# Designing a minibinder against a nonstructural protein

The target is a nonstructural protein, or possibly one domain of it.

Target sequence: MPKTNNSQSKIMLDAYFKFRSSLPDRDEDGRPYKKSFKTTEDIAADLATMVVIDFSDIVTYMQQHDYVLATQPDGTIAWAIWEKMVDI

Starting binder: SELAAALTVEFVMKNPRAVGSGDERALRRMYRIFRKKITVEELREFFEALRSGFNPGVVKELEKGIELMAQ

Here is the predicted structure of the unmutated complex.
């Protein structure tokens, strides 16, 4: 599969993050989003079945949308992401 | 259109077996849910915007789902 261009990357990342937030949030039923930690590589892997996205496009997107990096207990550095539960 | 893209992404991520195997029954069930939230045209627009960069095997199976939605 060829890598996405910048426009395609934005479409896919907007879709991926539609149900995700950089901050704690709640769904329509008052359920809190689940806090998750994903590296740039984890995000790329989540989408890899569908598209190939450059890591640099992911990093730029995350920074532009106010996501922050956190150090996990095992020492790995990952993006802190709050995820909505989606019944599909 | 944004919702269509988001639901498609979540469906593929959570149901890789159904997409990879071409499980028509699973696809029909899932697109029955989609049609309550989005239109076939919104989904088609998402696929057209990404056609050249999207995995062709996934497109093929999701397009079967569009045909099932249209019934």
């Amino acid at each position: 599969m060829p890598k996405t261009n910048n426009s395609q990357s934005k479409i896919m990342l907007d879709a991926y993050f539609k149900f995700r937030s950089s901050l704690p949030d709640r769904d329509e039923d008052g359920r809190p989003y689940k806090k998750s930690f994903k590296t740039t590589e984890d995000i790329a892997a989540d989408l890899a079945t569908m598209v190939v996205i450059d890591f640099s496009d992911i990093v730029t997107y995350m920074q532009q949308h106010d996501y922050v990096l956190a150090t996990q207990p095992d020492g790995t550095i990952a993006w802190a992401i709050w995820e909505k539960m989606v019944d599909i | 259109s944004e919702l269509a893209a988001a639901l498609t992404v979540e469906f593929v991520m959570k149901n890789p077996r159904a997409v990879g195997s071409g499980d028509e029954r699973a696809l029909r069930r899932m697109y029955r849910i989609f049609r309550k939230k989005i239109t076939v045209e919104e989904l088609r627009e998402f696929f057209e915007a990404l056609r050249s960069g999207f995995n062709p095997g996934v497109v093929k199976e999701l397009e079967k789902g569009i045909e099932l939605m249209a019934q």

All structures and binding outcomes here are predicted from modeled complexes, not measured.

## p.Glu10Trp, p.Phe11Val and p.Gly53Ser

Is a binder carrying p.Glu10Trp, p.Phe11Val and p.Gly53Ser expected to keep, gain or lose binding relative to the start? It is likely to lose a great deal. Binder Glu10 meets target Phe19 and forms a salt bridge with target Arg20, while binder Phe11 covers target Ile88; neither successor holds a steady contact. The new Ser53 hydrogen-bonds to target Gln8, but the pose shifts and binder Leu3 and Leu7 leave target Phe19. No single replacement can be blamed.

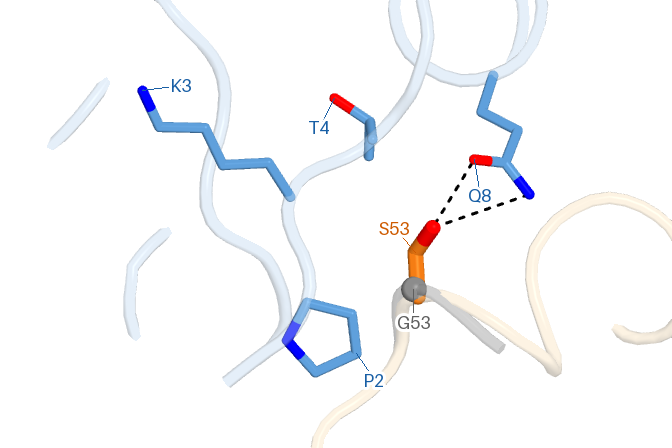
The p.Gly53Ser site, with the old residue gray, the new one orange, and target Pro2, Lys3, Thr4 and Gln8 blue. In every panel, a dashed line is a polar contact in that particular model; a bond that most other predictions lack is treated as absent in the text.

## p.Gly53Thr, p.Phe54Tyr and p.Asn55Ile

With p.Gly53Thr, p.Phe54Tyr and p.Asn55Ile, is predicted binding increased, decreased or unchanged? Greatly decreased. Binder Thr53 reaches target Thr4 and Gln8, but the tyrosine only grazes target Met50, where phenylalanine lay against target Met12, Met50 and Val51. The isoleucine also lacks asparagine's hydrogen bond to the backbone of target Thr49. Any of these changes could contribute.

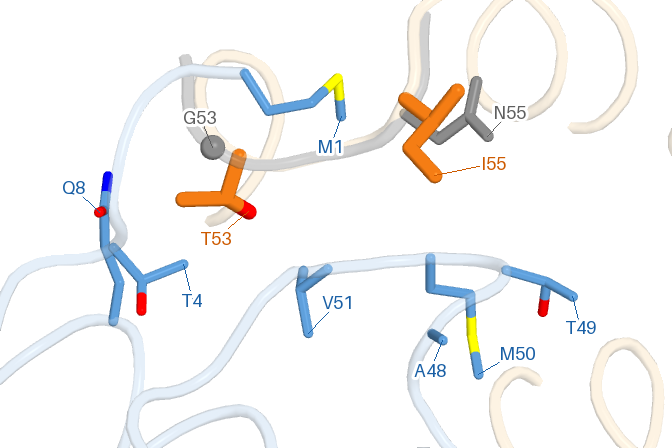
Replacements p.Asn55Ile and p.Gly53Thr with target Met1, Thr4, Gln8, Thr49 and Met50.

## p.Ala49Tyr

Consider p.Ala49Tyr. Does it raise, lower or preserve predicted binding? It lowers it. The alanine, in the binder's fourth helix, only brushes target Gln8 and Ile11. Tyrosine settles against Ile11, but binder Phe46 loses that same partner, and binder Glu2 loses its salt bridge to target Lys18. The ring seems merely to displace an existing contact.

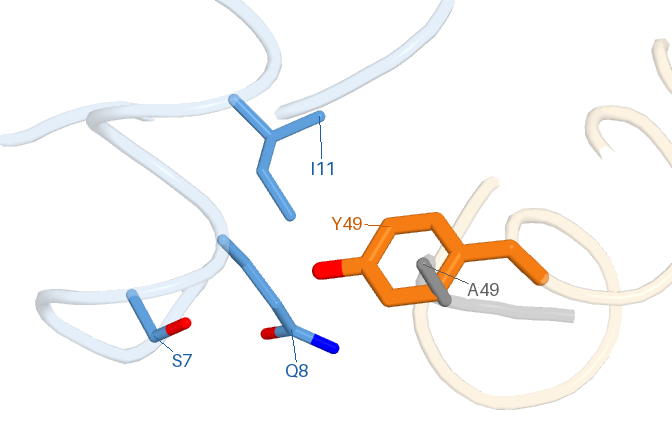
The p.Ala49Tyr site beside target Ser7, Gln8 and Ile11.

## p.Asn55Ser

Should we expect p.Asn55Ser to keep, gain or lose binding? A large loss is likely. Serine retains the binder loop's backbone hydrogen bond to target Met50, but gives up asparagine's packing against target Met1 and Met50 and its bond to the backbone of target Thr49. Though polar, serine is probably too short for the job.

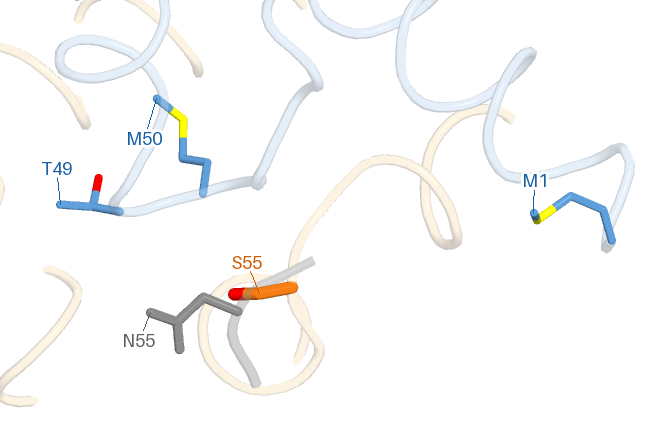
The p.Asn55Ser site with target Met1, Thr49 and Met50.

## p.Leu50Arg

Does p.Leu50Arg leave predicted binding increased, decreased or unchanged? Sharply decreased. From the fourth helix, binder Leu50 rests against target Gln8, Ile11 and Met12. Arginine keeps only Ile11, and binder Phe46 and Phe54 lose packing too. A charged group appears to disrupt this largely hydrophobic cluster.

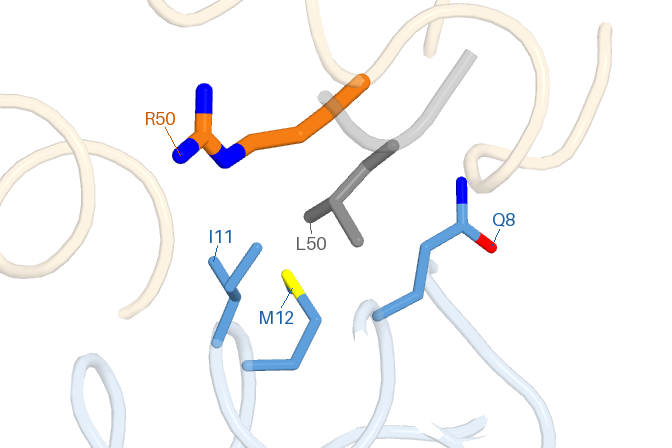
The p.Leu50Arg site facing target Gln8, Ile11 and Met12.

## p.Gly20Leu

Take p.Gly20Leu. Does it raise, lower or preserve modeled binding? It raises it. The glycine, in the binder's second helix, has no steady partner, whereas leucine reaches target Thr49; binder Val9 also picks up target Ala15. The gain plausibly comes from covering more surface without evicting a neighbor. This candidate succeeds the starting binder as the best design so far.

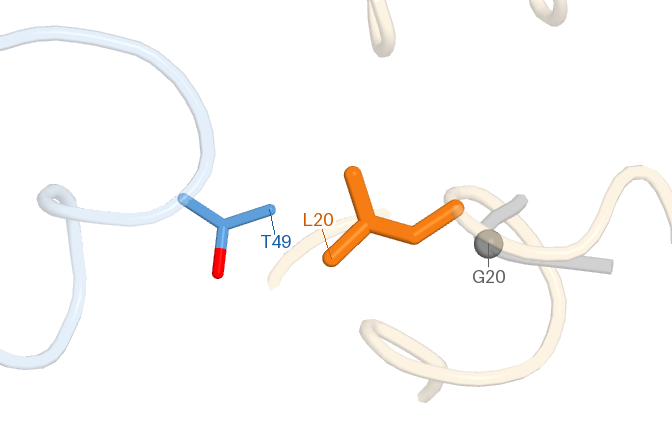
The p.Gly20Leu site with target Thr49.

## p.Gly53Asp

Added to the Leu20 design, is p.Gly53Asp expected to keep, gain or lose binding? It is likely to lose binding. The glycine ends the fourth helix, lightly touching the target's N-terminal region. Aspartate hydrogen-bonds to target Gln8, but binder Ser52 loses its own bond there. That exchange may not repay the cost of drawing a charge out of water.

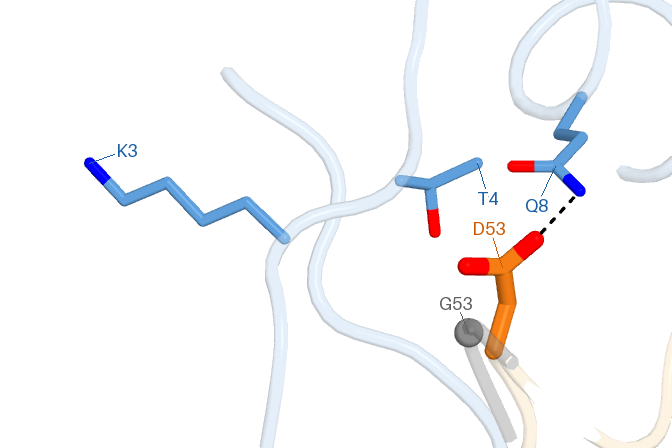
The p.Gly53Asp site near target Lys3, Thr4 and Gln8.

## p.Val9Gly

Is computed binding increased, decreased or unchanged by p.Val9Gly? Greatly decreased. Binder Val9, in the first helix, nestles among target Met12, Ala15, Tyr16 and Met50. Glycine scarcely reaches Met50, and binder Leu3 parts from target Phe19. Removing the side chain probably leaves a hydrophobic cavity and may loosen the helix.

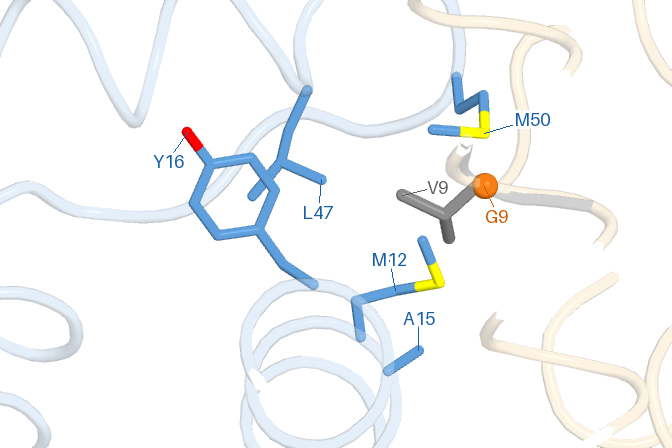
The p.Val9Gly site among target Met12, Ala15, Tyr16, Leu47 and Met50.

## p.Leu20Tyr, p.Arg29Leu and p.Leu50Glu

Consider p.Leu20Tyr, p.Arg29Leu and p.Leu50Glu together. Do they raise, lower or preserve predicted binding? They lower it greatly. Beforehand, binder Leu20 meets target Thr49, binder Arg29 skims target Ile88, and binder Leu50 covers target Gln8, Ile11 and Met12. The candidate cannot be placed reliably, so its contacts are unknown. Charge at position 50 is a reasonable suspect, given the arginine result, but is not isolated here.

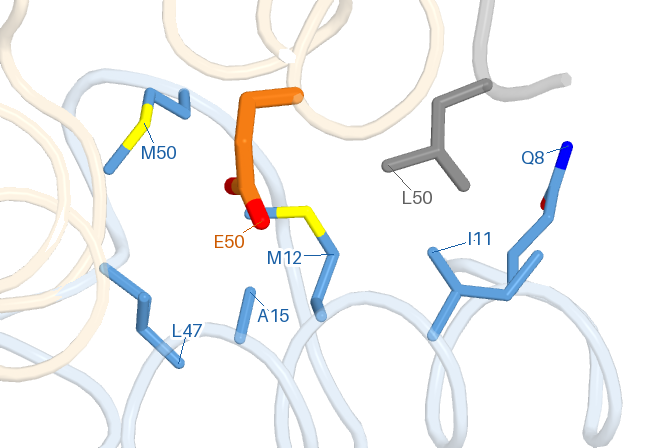
The p.Leu50Glu site, overlaid on the earlier design's pose, with target Gln8, Ile11, Met12 and their neighbors.

## p.Ser52Tyr

Would you expect p.Ser52Tyr to keep, gain or lose binding? It is likely to keep about the same binding. The serine, in the fourth helix, hydrogen-bonds to target Gln8, while tyrosine finds no lasting partner. That bond therefore seems dispensable. With no clear gain, the best design so far retains Ser52.

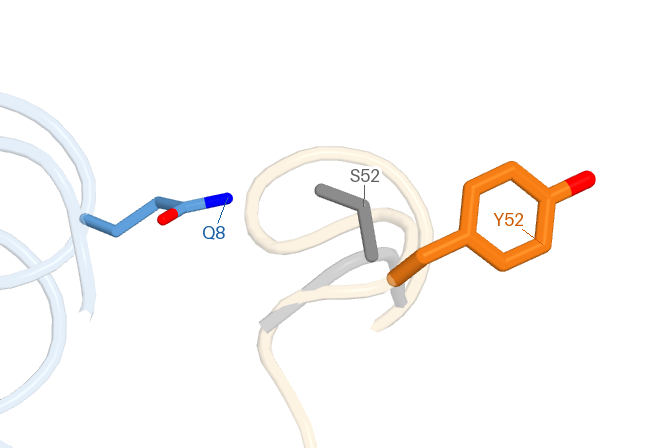
The p.Ser52Tyr site with target Gln8.

## p.Gly53Gln

After p.Gly53Gln, is predicted binding increased, decreased or unchanged? Decreased. Glutamine leans on target Gln8, which glycine hardly touched, but binder Ser52 loses its bond there and binder Phe46 leaves target Ile11. Since the serine's bond appears expendable, crowding by the longer side chain is the likelier explanation.

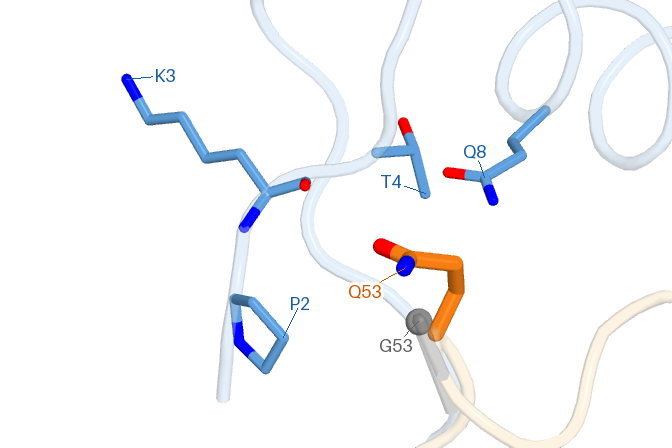
The p.Gly53Gln site near target Pro2, Lys3, Thr4 and Gln8.

## p.Phe54Asn

Take p.Phe54Asn. Does it raise, lower or preserve modeled binding? It lowers it steeply. In the best design so far, this loop phenylalanine lies against target Met12 and Val51. Asparagine only grazes target Pro2, and binder Leu50 and Asn55 shed contacts as well. A small polar group seems unable to hold this nonpolar patch together.

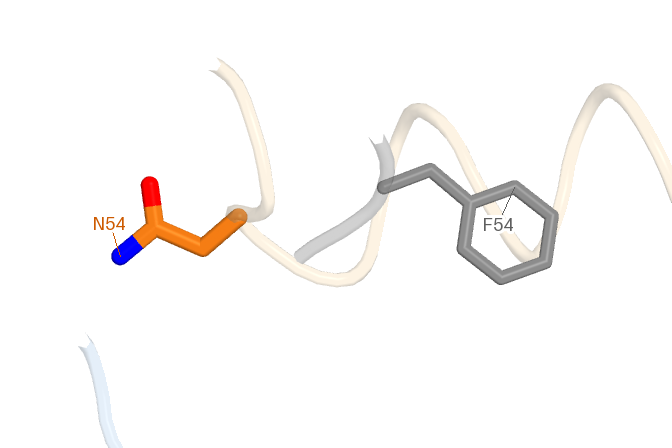
The p.Phe54Asn site, with the old binder overlaid on the new pose and no target residue near enough to draw.

## p.Ala6Leu

Is p.Ala6Leu expected to keep, gain or lose binding? A large loss is likely. Binder Ala6 fits against target Ala15, Lys18 and Phe19. Leucine loses Ala15, while binder Leu3, Leu7 and Glu10 all come away from Phe19. The extra bulk probably props the first helix off the target.

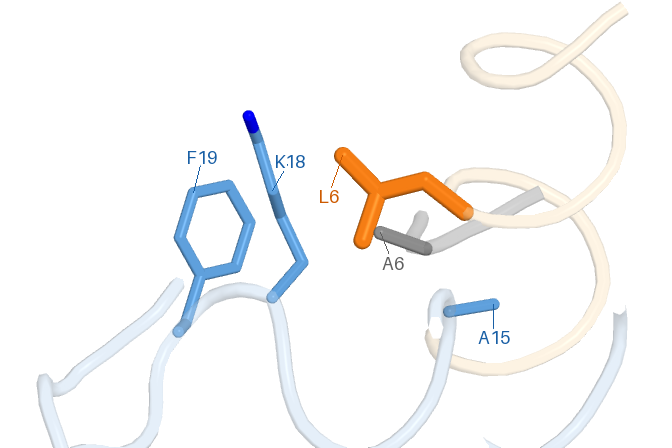
The p.Ala6Leu site facing target Ala15, Lys18 and Phe19.

## p.Phe54Leu

Does p.Phe54Leu leave predicted binding increased, decreased or unchanged? Increased. Leucine exchanges the ring's contacts with target Met12 and Val51 for packing against target Met50. The contacts alone do not explain the gain, though leucine stays hydrophobic, unlike asparagine, and may fit the loop more easily than a ring. Leu54 joins Leu20 in the best design so far.

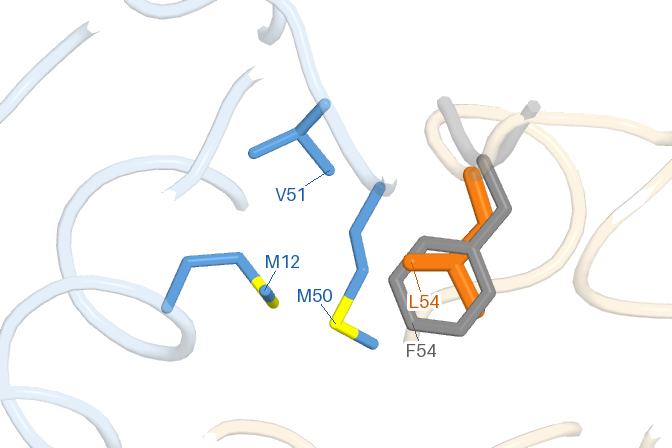
The p.Phe54Leu site with target Met12, Met50 and Val51.

## p.Gly53Ala

Consider p.Gly53Ala. Does it raise, lower or preserve computed binding? It raises it. Alanine turns glycine's glancing touch on target Thr4 into steady packing, with nothing lost elsewhere. A methyl group may fill a space too tight for aspartate or glutamine, although those were tried beside binder Phe54. Ala53 is carried forward.

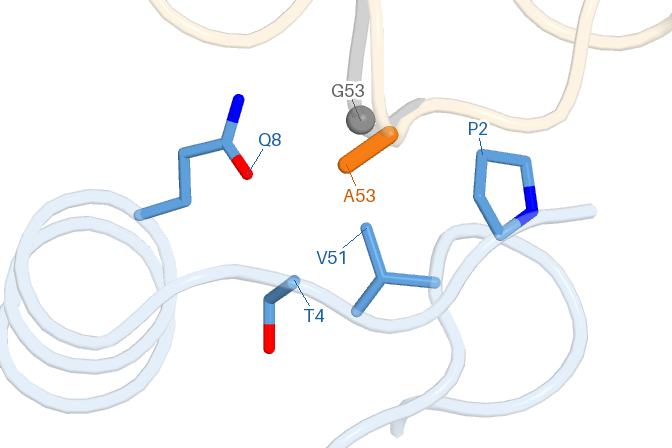
The p.Gly53Ala site among target Pro2, Thr4, Gln8 and Val51.

## p.Leu50Met

Should we expect p.Leu50Met to keep, gain or lose binding? Binding is likely to stay about level. Methionine covers target Gln8, Ile11 and Met12 as leucine does, suggesting that hydrophobic character matters more than exact shape. The salt bridge from binder Glu2 to target Lys18 disappears without evident cost. The binder keeps Leu50.

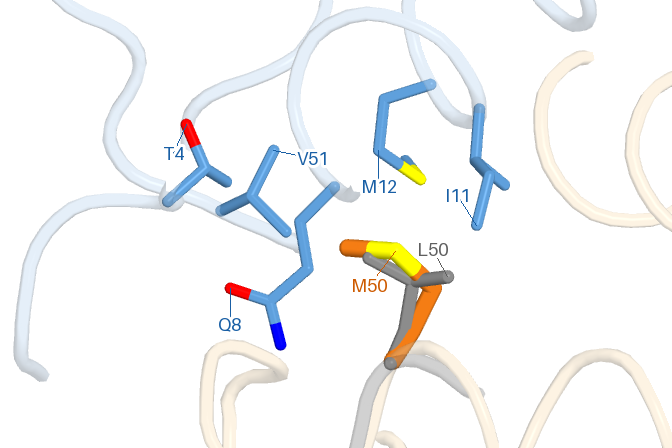
The p.Leu50Met site with target Thr4, Gln8, Ile11, Met12 and Val51.

## p.Ala6Glu, p.Pro16Tyr and p.Ala53Phe

With p.Ala6Glu, p.Pro16Tyr and p.Ala53Phe, is predicted binding increased, decreased or unchanged? Greatly decreased. Binder Glu6 and Tyr16 keep their predecessors' partners, and Phe53 trades target Thr4 for target Gln8, Ser9, Met12 and Val51. Despite gains elsewhere, binder Leu3 and Leu7 leave target Phe19, and the Glu2 salt bridge breaks. This echoes p.Ala6Leu, so bulk at position 6 may contribute, but the effects cannot be separated.

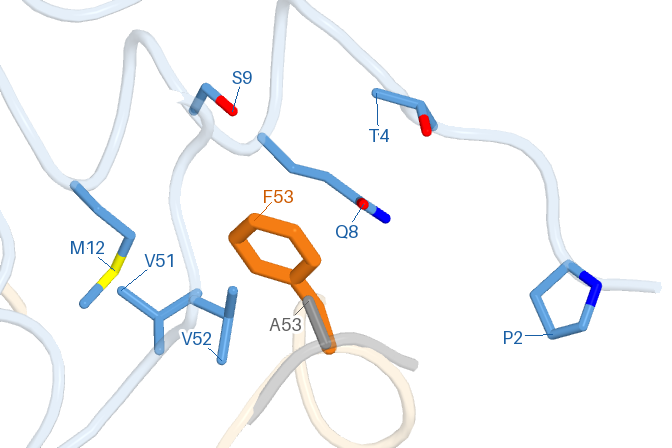
The p.Ala53Phe site with target Thr4, Gln8, Ser9, Met12, Val51 and their neighbors.

## p.Met13Leu, p.Pro16Arg and p.Glu61Phe

Take p.Met13Leu, p.Pro16Arg and p.Glu61Phe together. Do they raise, lower or preserve predicted binding? They raise it, and all three are kept. In the binder's second helix, Arg16 retains proline's contact with target Thr49, adding a salt bridge to target Asp46 and hydrogen bonds to the backbones of target Ala45 and Asp46. Binder Leu13 still meets Asp46 but loses target Tyr16, and binder position 61 has no steady partner before or after. Arginine's charge and reach offer an appealing explanation, though no candidate tests it alone.

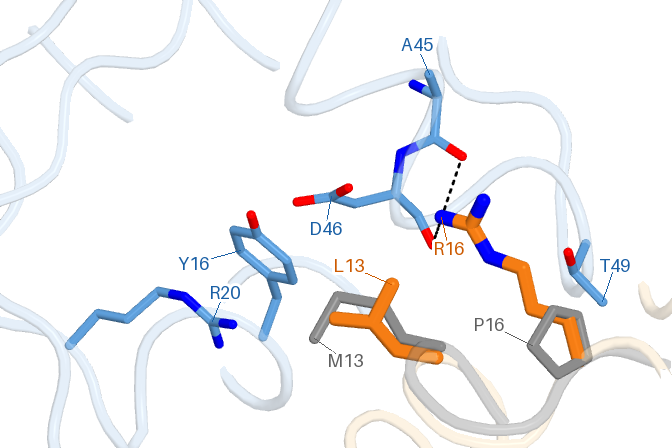
Replacements p.Met13Leu and p.Pro16Arg with target Tyr16, Arg20, Ala45, Asp46 and Thr49.

## What this target wants from a binder

The best design overall combines p.Met13Leu, p.Pro16Arg, p.Gly20Leu, p.Gly53Ala, p.Phe54Leu and p.Glu61Phe. It is predicted to bind far better than the start, with a confidently modeled interface.

Final binder: SELAAALTVEFVLKNRRAVLSGDERALRRMYRIFRKKITVEELREFFEALRSALNPGVVKFLEKGIELMAQ

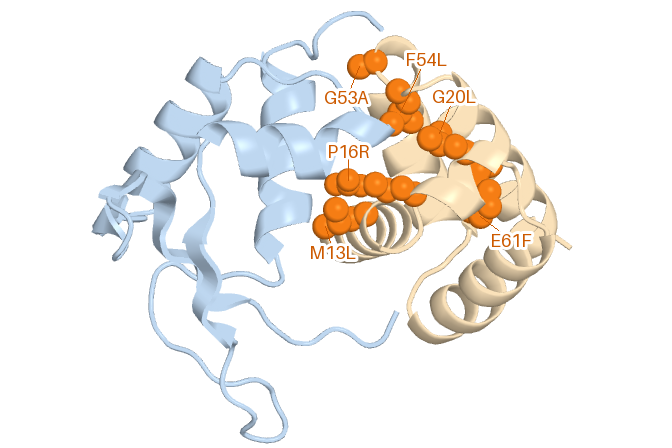
The whole final complex, with the target pale blue, the binder pale orange, and side chains that differ from the start as orange spheres.

The predictions favor hydrophobic cover over target Ile11, Met12 and Met50, supplied by binder Val9, Phe46, Leu54, and leucine or methionine at position 50. Around target Thr49, they favor binder Leu20 for packing and Asn55 for hydrogen bonding to the backbone. Where the chains approach closely, at binder positions 6 and 53, they prefer alanine.

With less certainty, because the evidence comes from combined replacements, they favor binder Glu10 opposite target Arg20, binder Phe11 against target Ile88, and binder Arg16 beside target Asp46.

On the binder, they disfavor charge at position 50, glycine at 9, asparagine at 54, serine at 55, and bulky side chains at 6, 49 or 53. An added contact tends to help predicted binding when the surrounding packing survives.